Biochemist: The target is an anti-sigma factor antagonist from Actinoplanes, possibly one domain of it. The site is mostly helical, and the binder is an antibody Fv.

Target: MSFLHEYEGRYPQDDLAPLVMAVRDVDAVVALAGEIDMDNAAQVRQFLDGVLQREQPRNLVIDMGEVTFLGSAGIHALLHCHTNADRLGSRLEIQHIRPQIQQVLEICGVTDMFHVSV

Starting Fv: VH: EVQLVESGGGLVQPGGSLRLSCVASGLTFSGYVASWVRQAPGKGLEWVSAISGSSGSTYYSDSVKGRFTISRDSSMNTLYLQMDSLRVEDTAVYFCARHGLTYDDDSGYTPFWFVYWGQGTLVTVSS VL: QSVVTQPPSVSAAPGQKVTISCSGGSFGSNGLFLSWYQQLPGTAPKLLIYDVSKRPSGIPDRFSGSKSGTSATLDITGLQTGDEADYYCGTIDTSNTSMVFGGGTKLTVL

Predicted complex (target, then binder):
Amino acid sequence: MSFLHEYEGRYPQDDLAPLVMAVRDVDAVVALAGEIDMDNAAQVRQFLDGVLQREQPRNLVIDMGEVTFLGSAGIHALLHCHTNADRLGSRLEIQHIRPQIQQVLEICGVTDMFHVSV
Amino acid sequence: EVQLVESGGGLVQPGGSLRLSCVASGLTFSGYVASWVRQAPGKGLEWVSAISGSSGSTYYSDSVKGRFTISRDSSMNTLYLQMDSLRVEDTAVYFCARHGLTYDDDSGYTPFWFVYWGQGTLVTVSS
Amino acid sequence: QSVVTQPPSVSAAPGQKVTISCSGGSFGSNGLFLSWYQQLPGTAPKLLIYDVSKRPSGIPDRFSGSKSGTSATLDITGLQTGDEADYYCGTIDTSNTSMVFGGGTKLTVL
């Protein structure tokens, strides 16, 4: 069962679903949308682990342009993903992060680990 | 030996200014989040300000925003707090603190907050 | 501007267990990396617990932390007279991009 279509452009910008995850046909790109908290962080972690294991990409790109909230459980899921990517020789990059989410990562002191880009 | 040493506290009148310094040895401010935390006499801890390690972005509590400026000099391994327009309620011991990042084989990297603390420097705002 | 509430004081005899609570809206989905600090009289705070339940090296396992919903607890078992101190919880509040401490709890060992 796939979570969504390859690209989430069919969902509204104000997506009422709390979490959206999709693998794009671009090299190992994952798009996340909505709020990431303790209710869904395990699903995010399992999804990203699966992408890393199946695709074994050189780069795993996480597009967070539609993520509106990132709790500590979500940050732990991303840190877990970073650790697993590093062990597999994959590079992790976060793209299109909203300013409020970027500020959260900065005050947490983890921004450099994720190679955050616009 | 890891040490953070604050200085620059003292007695100042309301409306005055002070600059606090915190010199680190055995650890670096470069690349790490660092903060000022204060404690009024007989009261609890209150976060004042933080500076990010990578971008140098600054963050302030509402109580000091617009009056205090946090900065860092990496060449001197020193954190600063410029305090302007001081008020009686700013009277406190001011602690320098640095965020850390730990790693273990099971969890990987995990940030942890206010790992290293200085001894504090007393600021008294009184006429 | 988040309020984090702790009981102002707790007490127990040596060898007993105490539980110190920490609660507030900033601990739900908005709070990050909840930590506990010990402040012995006349000293700077010391990190006891980070990330809810993890202990830094050198902290004995009679100190433990947990979280449920918007509430967190620090448990101290085998209470010793040297544990008499002020205890603070702290977290990062994502709503305001700020760091927040609880009001503190004075532990008296009788």

Structural biologist: All structures here are modelled, and the binding effects are computed from them rather than measured. H: and L: mark the antibody's heavy and light chains, each numbered sequentially. Target residues have no prefix.

Biochemist: Consider H:Y59N/H:S107N. In CDR-H2, H:Y59 rests against Q103 and I107 and hydrogen-bonds to E106, while H:S107 in CDR-H3 grazes T83. Does this raise, lower, or preserve binding?

Structural biologist: It lowers predicted binding. H:N59 retains only I107, and H:N107 brushes L79 and H80. Asparagine probably lacks the tyrosine's reach, though either mutation could contribute.

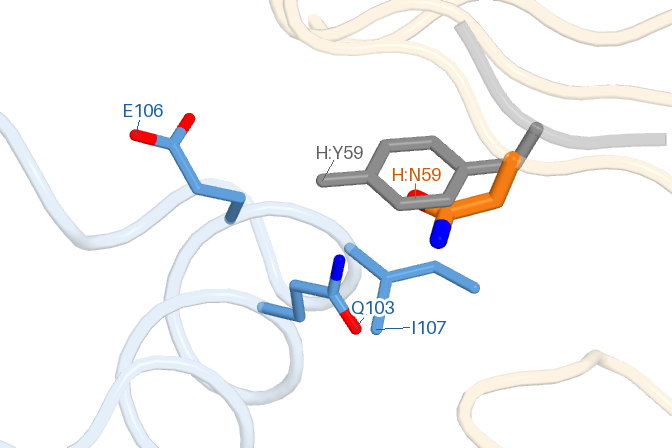
H:Y59N, old side chain gray and new orange, with target residues Q103, E106 and I107 in blue. The close-ups each come from a single predicted structure, whose polar contacts are dashed; the discussion ignores those that don't recur across predictions.

Biochemist: H:L101 in CDR-H3 lies against M113. What happens to affinity with H:L101V?

Structural biologist: Predicted affinity holds steady. The shorter valine only skims G109, while L:I92 gains I107, so the lost contact seems dispensable or compensated. The starting design remains the current lead.

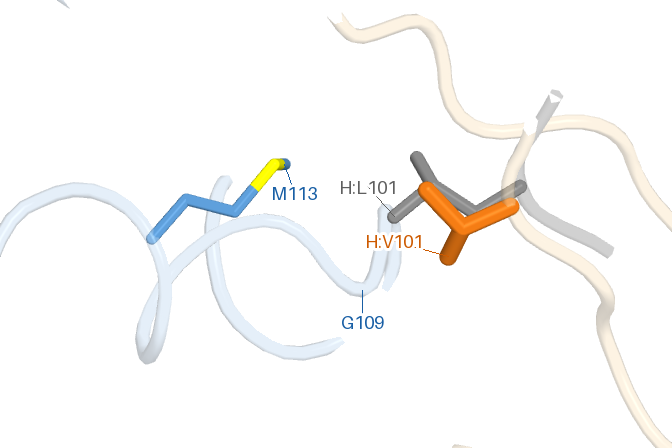
H:L101V beside G109 and M113.

Biochemist: H:P111 in CDR-H3 contacts V110, and L:T94 in CDR-L3 contacts V104. H:P111A/L:T94L would impair recognition. True?

Structural biologist: True, as modelled. H:A111 merely grazes C108 and V110, although L:L94 adds F69 and G71 and H:S107 gains a backbone hydrogen bond with T83. Losing proline's packing and rigidity may outweigh those gains, or the leucine may fit poorly.

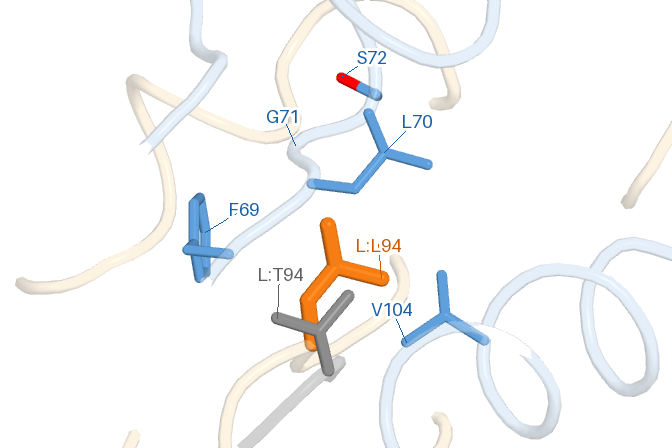
L:T94L with F69, G71 and V104.

Biochemist: Consider L:F33M/L:S95A. L:F33 in CDR-L1 sits against I75, H76 and C108, while L:S95 has no stable contact. Is binding raised, lowered, or preserved?

Structural biologist: Preserved in the prediction, and neither is kept. L:M33 trades C108 for S72, and L:A95 brushes F69. H:W113 loses I107 and L:L32 loses S72. Flexible, nonpolar methionine may partly substitute for the ring.

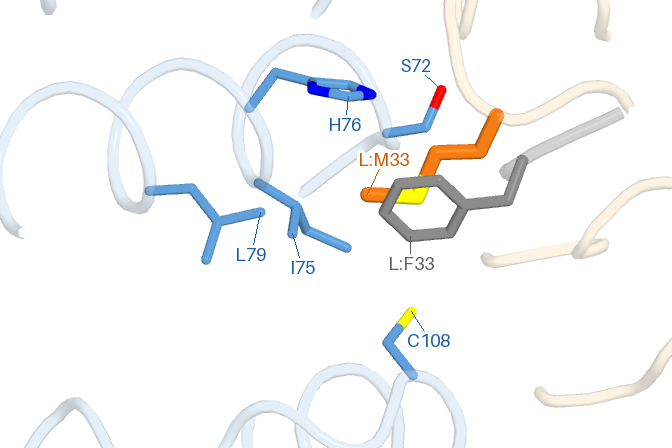
L:F33M among S72, I75, H76 and C108.

Biochemist: H:Y59 and CDR-L3's L:T97 both touch Q103 and I107, with the tyrosine also bonding to E106. What does H:Y59T/L:T97N do to affinity?

Structural biologist: Computed affinity falls. Both keep Q103, with L:N97 hydrogen-bonding to it, and H:P111 gains C108. But both leave I107, and the tyrosine's E106 bond disappears, which plausibly explains the decline.

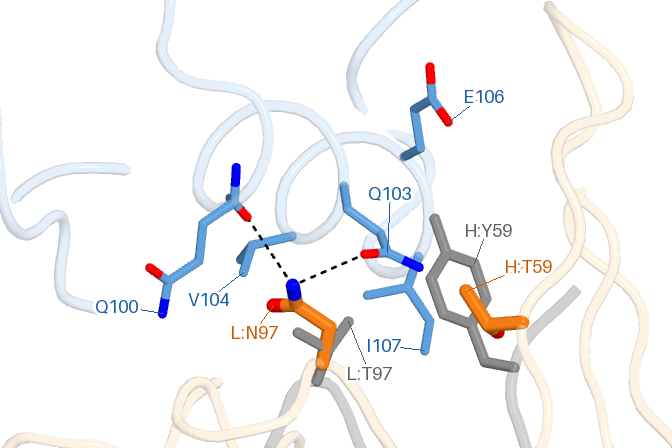
H:Y59T/L:T97N around Q103, E106 and I107.

Biochemist: L:T97V alone, at that same contact with Q103 and I107, would impair recognition. True?

Structural biologist: Not true; recognition is predicted to improve, making this the current lead. Valine keeps both contacts, and L:I92 gains I107. Replacing a hydroxyl with a methyl preserves shape and probably suits the nonpolar I107 better.

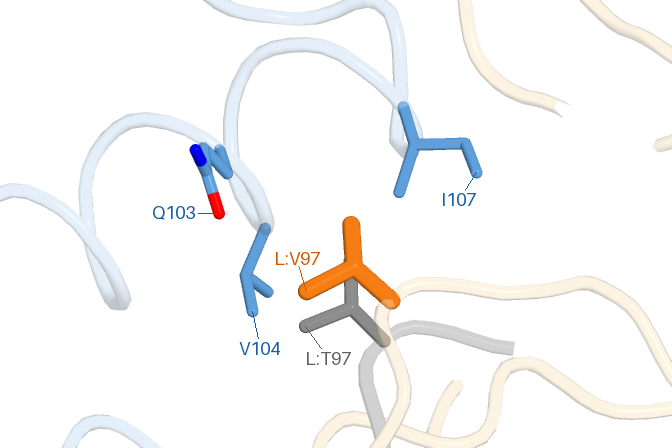
L:T97V beside Q103, V104 and I107.

Biochemist: Consider H:H99T/L:T94S. H:H99 in CDR-H3 now grazes I107, while L:T94 contacts V104 and has a backbone hydrogen bond with Q100. Does binding rise, fall, or hold?

Structural biologist: Predicted binding rises, and both carry forward. H:T99 has no stable contact, and L:S94 keeps the threonine's partners. Elsewhere, H:Y59 settles against E106, and H:D106 gains a salt bridge with R45 and a backbone hydrogen bond with H80. The smaller residues may let the loops readjust, but neither can be credited alone.

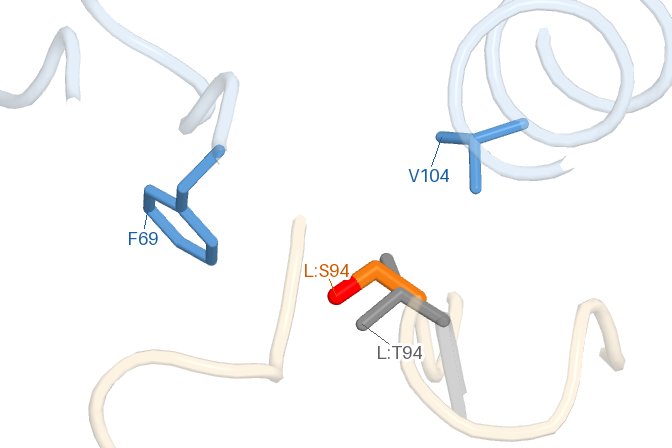
L:T94S near F69 and V104.

Biochemist: H:D105 in CDR-H3 currently lacks a stable contact, and L:M99 in CDR-L3 touches I107. What happens to affinity with H:D105E/L:M99L?

Structural biologist: Modelled affinity holds steady, so the current lead stands. H:E105 makes a backbone hydrogen bond with R87, and L:L99 keeps I107, apparently serving the same hydrophobic role.

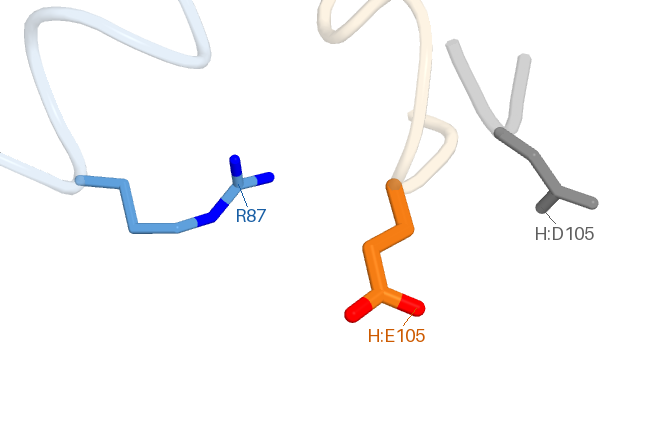
H:D105E with R87.

Biochemist: H:F112 in CDR-H3 covers L79, C108 and V110, while L:L32 in CDR-L1 meets G71 and S72. H:F112S/L:L32F would impair recognition. True?

Structural biologist: True, by prediction. H:S112 disengages. L:F32 adds I75 and V104, but neighbouring L:F33 loses its backbone hydrogen bond with S72. The bulkier ring may disturb CDR-L1, or serine may support CDR-H3 poorly.

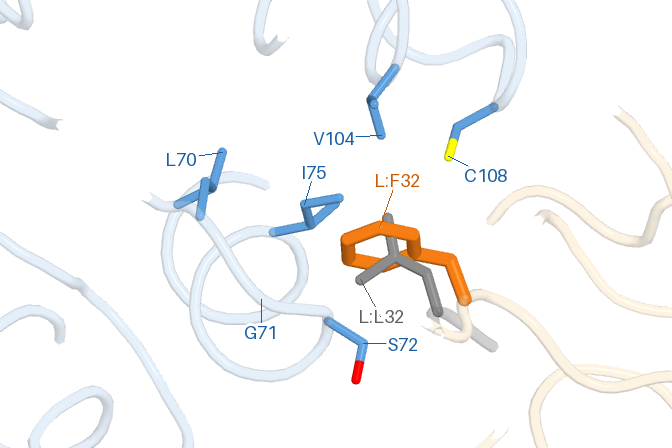
L:L32F among G71, S72, I75 and V104.

Biochemist: Consider H:F112L/H:W113L. The phenylalanine covers that same patch, while the tryptophan now has no lasting contact. Does this raise, lower, or preserve binding?

Structural biologist: It raises predicted binding and becomes the current lead. Neither leucine holds a target contact. H:V33 gains I107, but the H:D106 salt bridge goes, along with H:Y59's packing against E106 and H:S54's backbone bond with D112. These contacts do not readily explain the improvement.

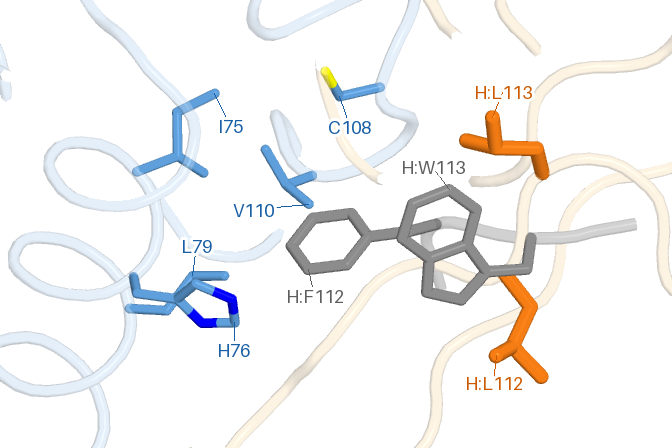
H:F112L/H:W113L with L79, C108 and V110.

Biochemist: L:L32 meets G71 and S72, and L:I92 in CDR-L3 presses against I107 and C108. How does affinity respond to L:L32M/L:I92L?

Structural biologist: It is predicted to fall. L:M32 moves to H76 and L79, while L:L92 only skims I75, V104, I107 and C108. Both remain hydrophobic, suggesting that shape and branching matter.

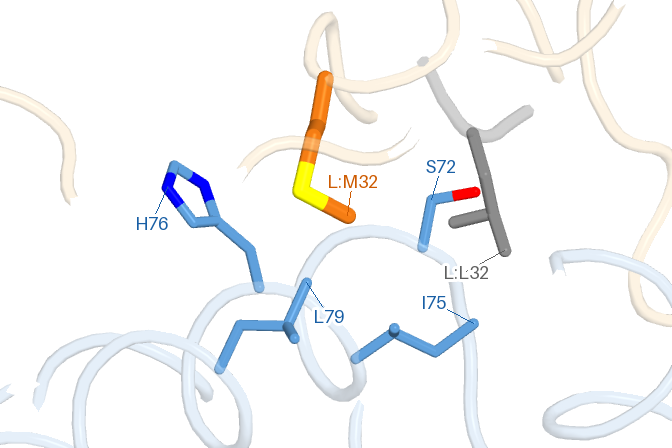
L:L32M near S72, H76 and L79, with the old binder overlaid on the new pose.

Biochemist: H:D105 still has no stable partner. H:D105E alone would impair recognition. True?

Structural biologist: Not true; computed recognition stays steady, and the mutation is not kept. Glutamate finds no lasting contact either, so its extra length probably matters little.

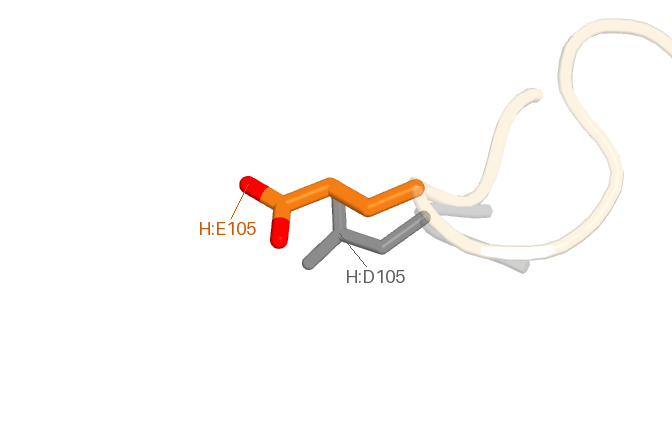
H:D105E, with no target residue close enough to draw.

Biochemist: Consider H:T110H/L:F33Y. H:T110 in CDR-H3 touches H76. L:F33 contacts S72, I75, H76 and C108, with a backbone bond to S72. Does binding rise, fall, or hold?

Structural biologist: Modelled binding falls. H:H110 retains H76, but L:Y33 loses S72 and H76. The added hydroxyl may be hard to accommodate, though this trial cannot rule out the histidine.

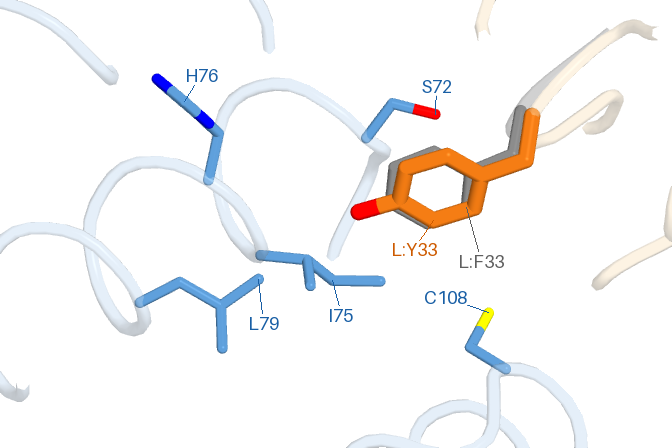
L:F33Y among S72, I75, H76 and C108.

Biochemist: H:S107 now brushes H76, and L:D51 in CDR-L2 hydrogen-bonds to it. What happens to affinity with H:S107R/L:D51I?

Structural biologist: Predicted affinity falls sharply, and the pose shifts. L:I51 disengages, while H:R107 lies against H76 and makes a backbone bond with T83. Despite other new heavy-chain contacts, L:L32 loses G71 and S72, and H:V33 loses I107. Isoleucine cannot replace aspartate's hydrogen bond, and bulky arginine may help displace the antibody.

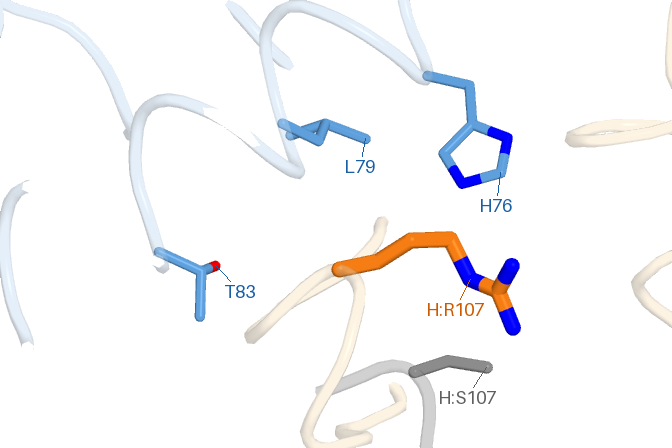
H:S107R near H76, L79 and T83, with the old binder overlaid on the new pose.

Biochemist: H:Y59 still engages Q103, E106 and I107, and H:P111 touches V110. H:Y59N/H:P111A would impair recognition. True?

Structural biologist: True, and the predicted loss is large. H:N59 keeps only I107, H:A111 grazes C108 and V110, and L:L32 loses G71. H:Y109 gains T83 and D86, apparently too little to offset weakening two packing sites together.

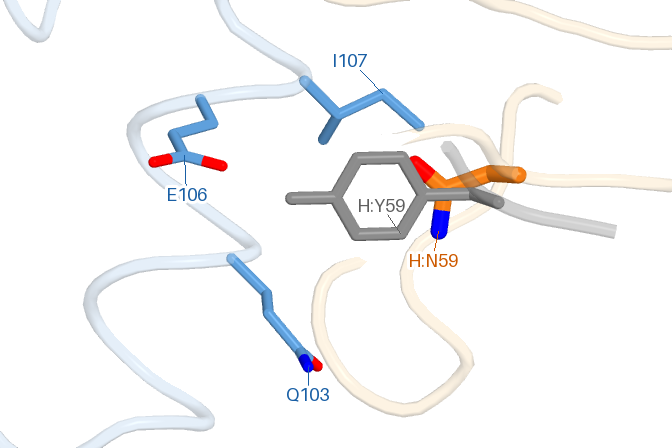
H:Y59N beside Q103, E106 and I107.

Biochemist: Consider L:N30M/L:V97L. L:N30 in CDR-L1 skims F69, and L:V97 contacts Q103 and I107. Is binding raised, lowered, or preserved?

Structural biologist: Preserved, as computed, so neither carries forward. L:M30 settles against F69, and L:L97 trades I107 for V104, perhaps an even exchange of nonpolar contacts.

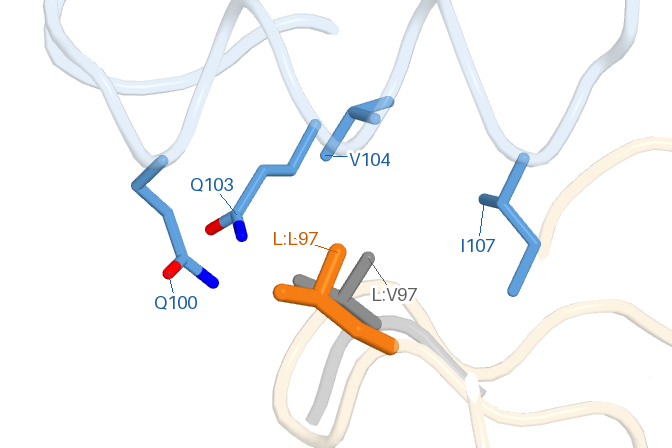
L:V97L with Q103, V104 and I107.

Biochemist: H:Y103 in CDR-H3 grazes T83, and L:S98 in CDR-L3 grazes I107. What does H:Y103F/L:S98T do to affinity?

Structural biologist: Expected affinity holds steady, and the current lead stands. H:F103 meets T83 more fully, while L:T98 still only brushes I107. Both positions seem peripheral.

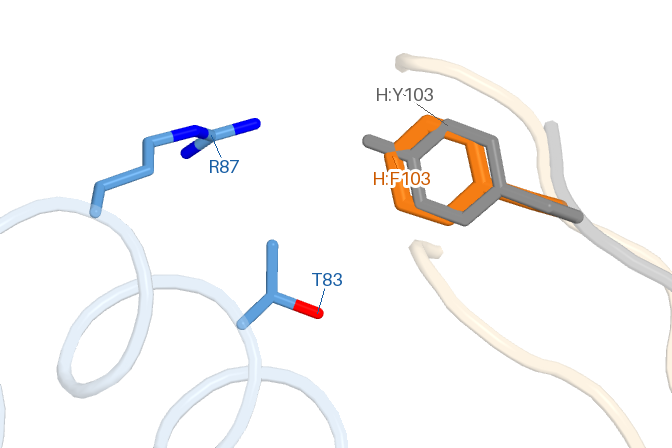
H:Y103F near T83 and R87.

Biochemist: Which design comes out best overall?

Structural biologist: The one carrying H:H99T/H:F112L/H:W113L/L:T94S/L:T97V. It is predicted to bind far better than the start, with moderate confidence in its modelled interface.

Final Fv: VH: EVQLVESGGGLVQPGGSLRLSCVASGLTFSGYVASWVRQAPGKGLEWVSAISGSSGSTYYSDSVKGRFTISRDSSMNTLYLQMDSLRVEDTAVYFCARTGLTYDDDSGYTPLLFVYWGQGTLVTVSS VL: QSVVTQPPSVSAAPGQKVTISCSGGSFGSNGLFLSWYQQLPGTAPKLLIYDVSKRPSGIPDRFSGSKSGTSATLDITGLQTGDEADYYCGTIDSSNVSMVFGGGTKLTVL

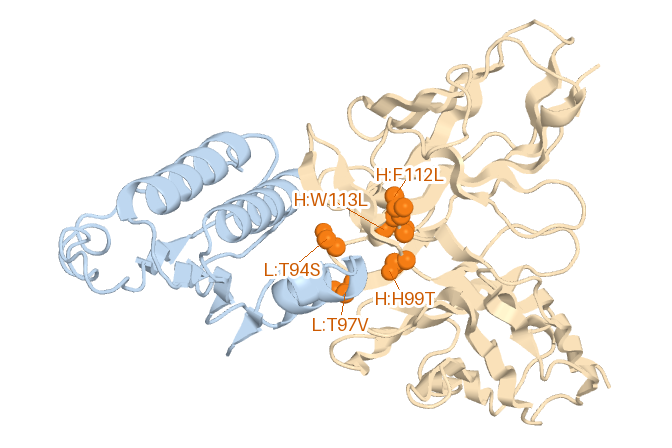
The final complex, target pale blue and binder pale orange, with side chains that differ from the start as orange spheres.

Biochemist: What does this target want from a binder?

Structural biologist: The predictions favor nonpolar packing around I107 and C108, supplied by L:I92, L:V97, L:M99 and H:V33. Valine over threonine at L:97 is the only gain traced to a single mutation. They also favor retaining tyrosine at H:59 for packing and its E106 bond, proline at H:111 against V110, leucine at L:32 beside G71 and S72, phenylalanine or methionine at L:33, and aspartate at L:51 to bond with H76.

Smaller residues are favored in the pairs H:T99 with L:S94 and H:L112 with H:L113, probably through indirect effects. Avoid short polar residues at H:59, alanine at H:111, tyrosine at L:33 and a hydrophobic replacement at L:51, bearing in mind that each warning comes from paired mutations. Added contacts at the rim seem to count for less than preserving this central fit.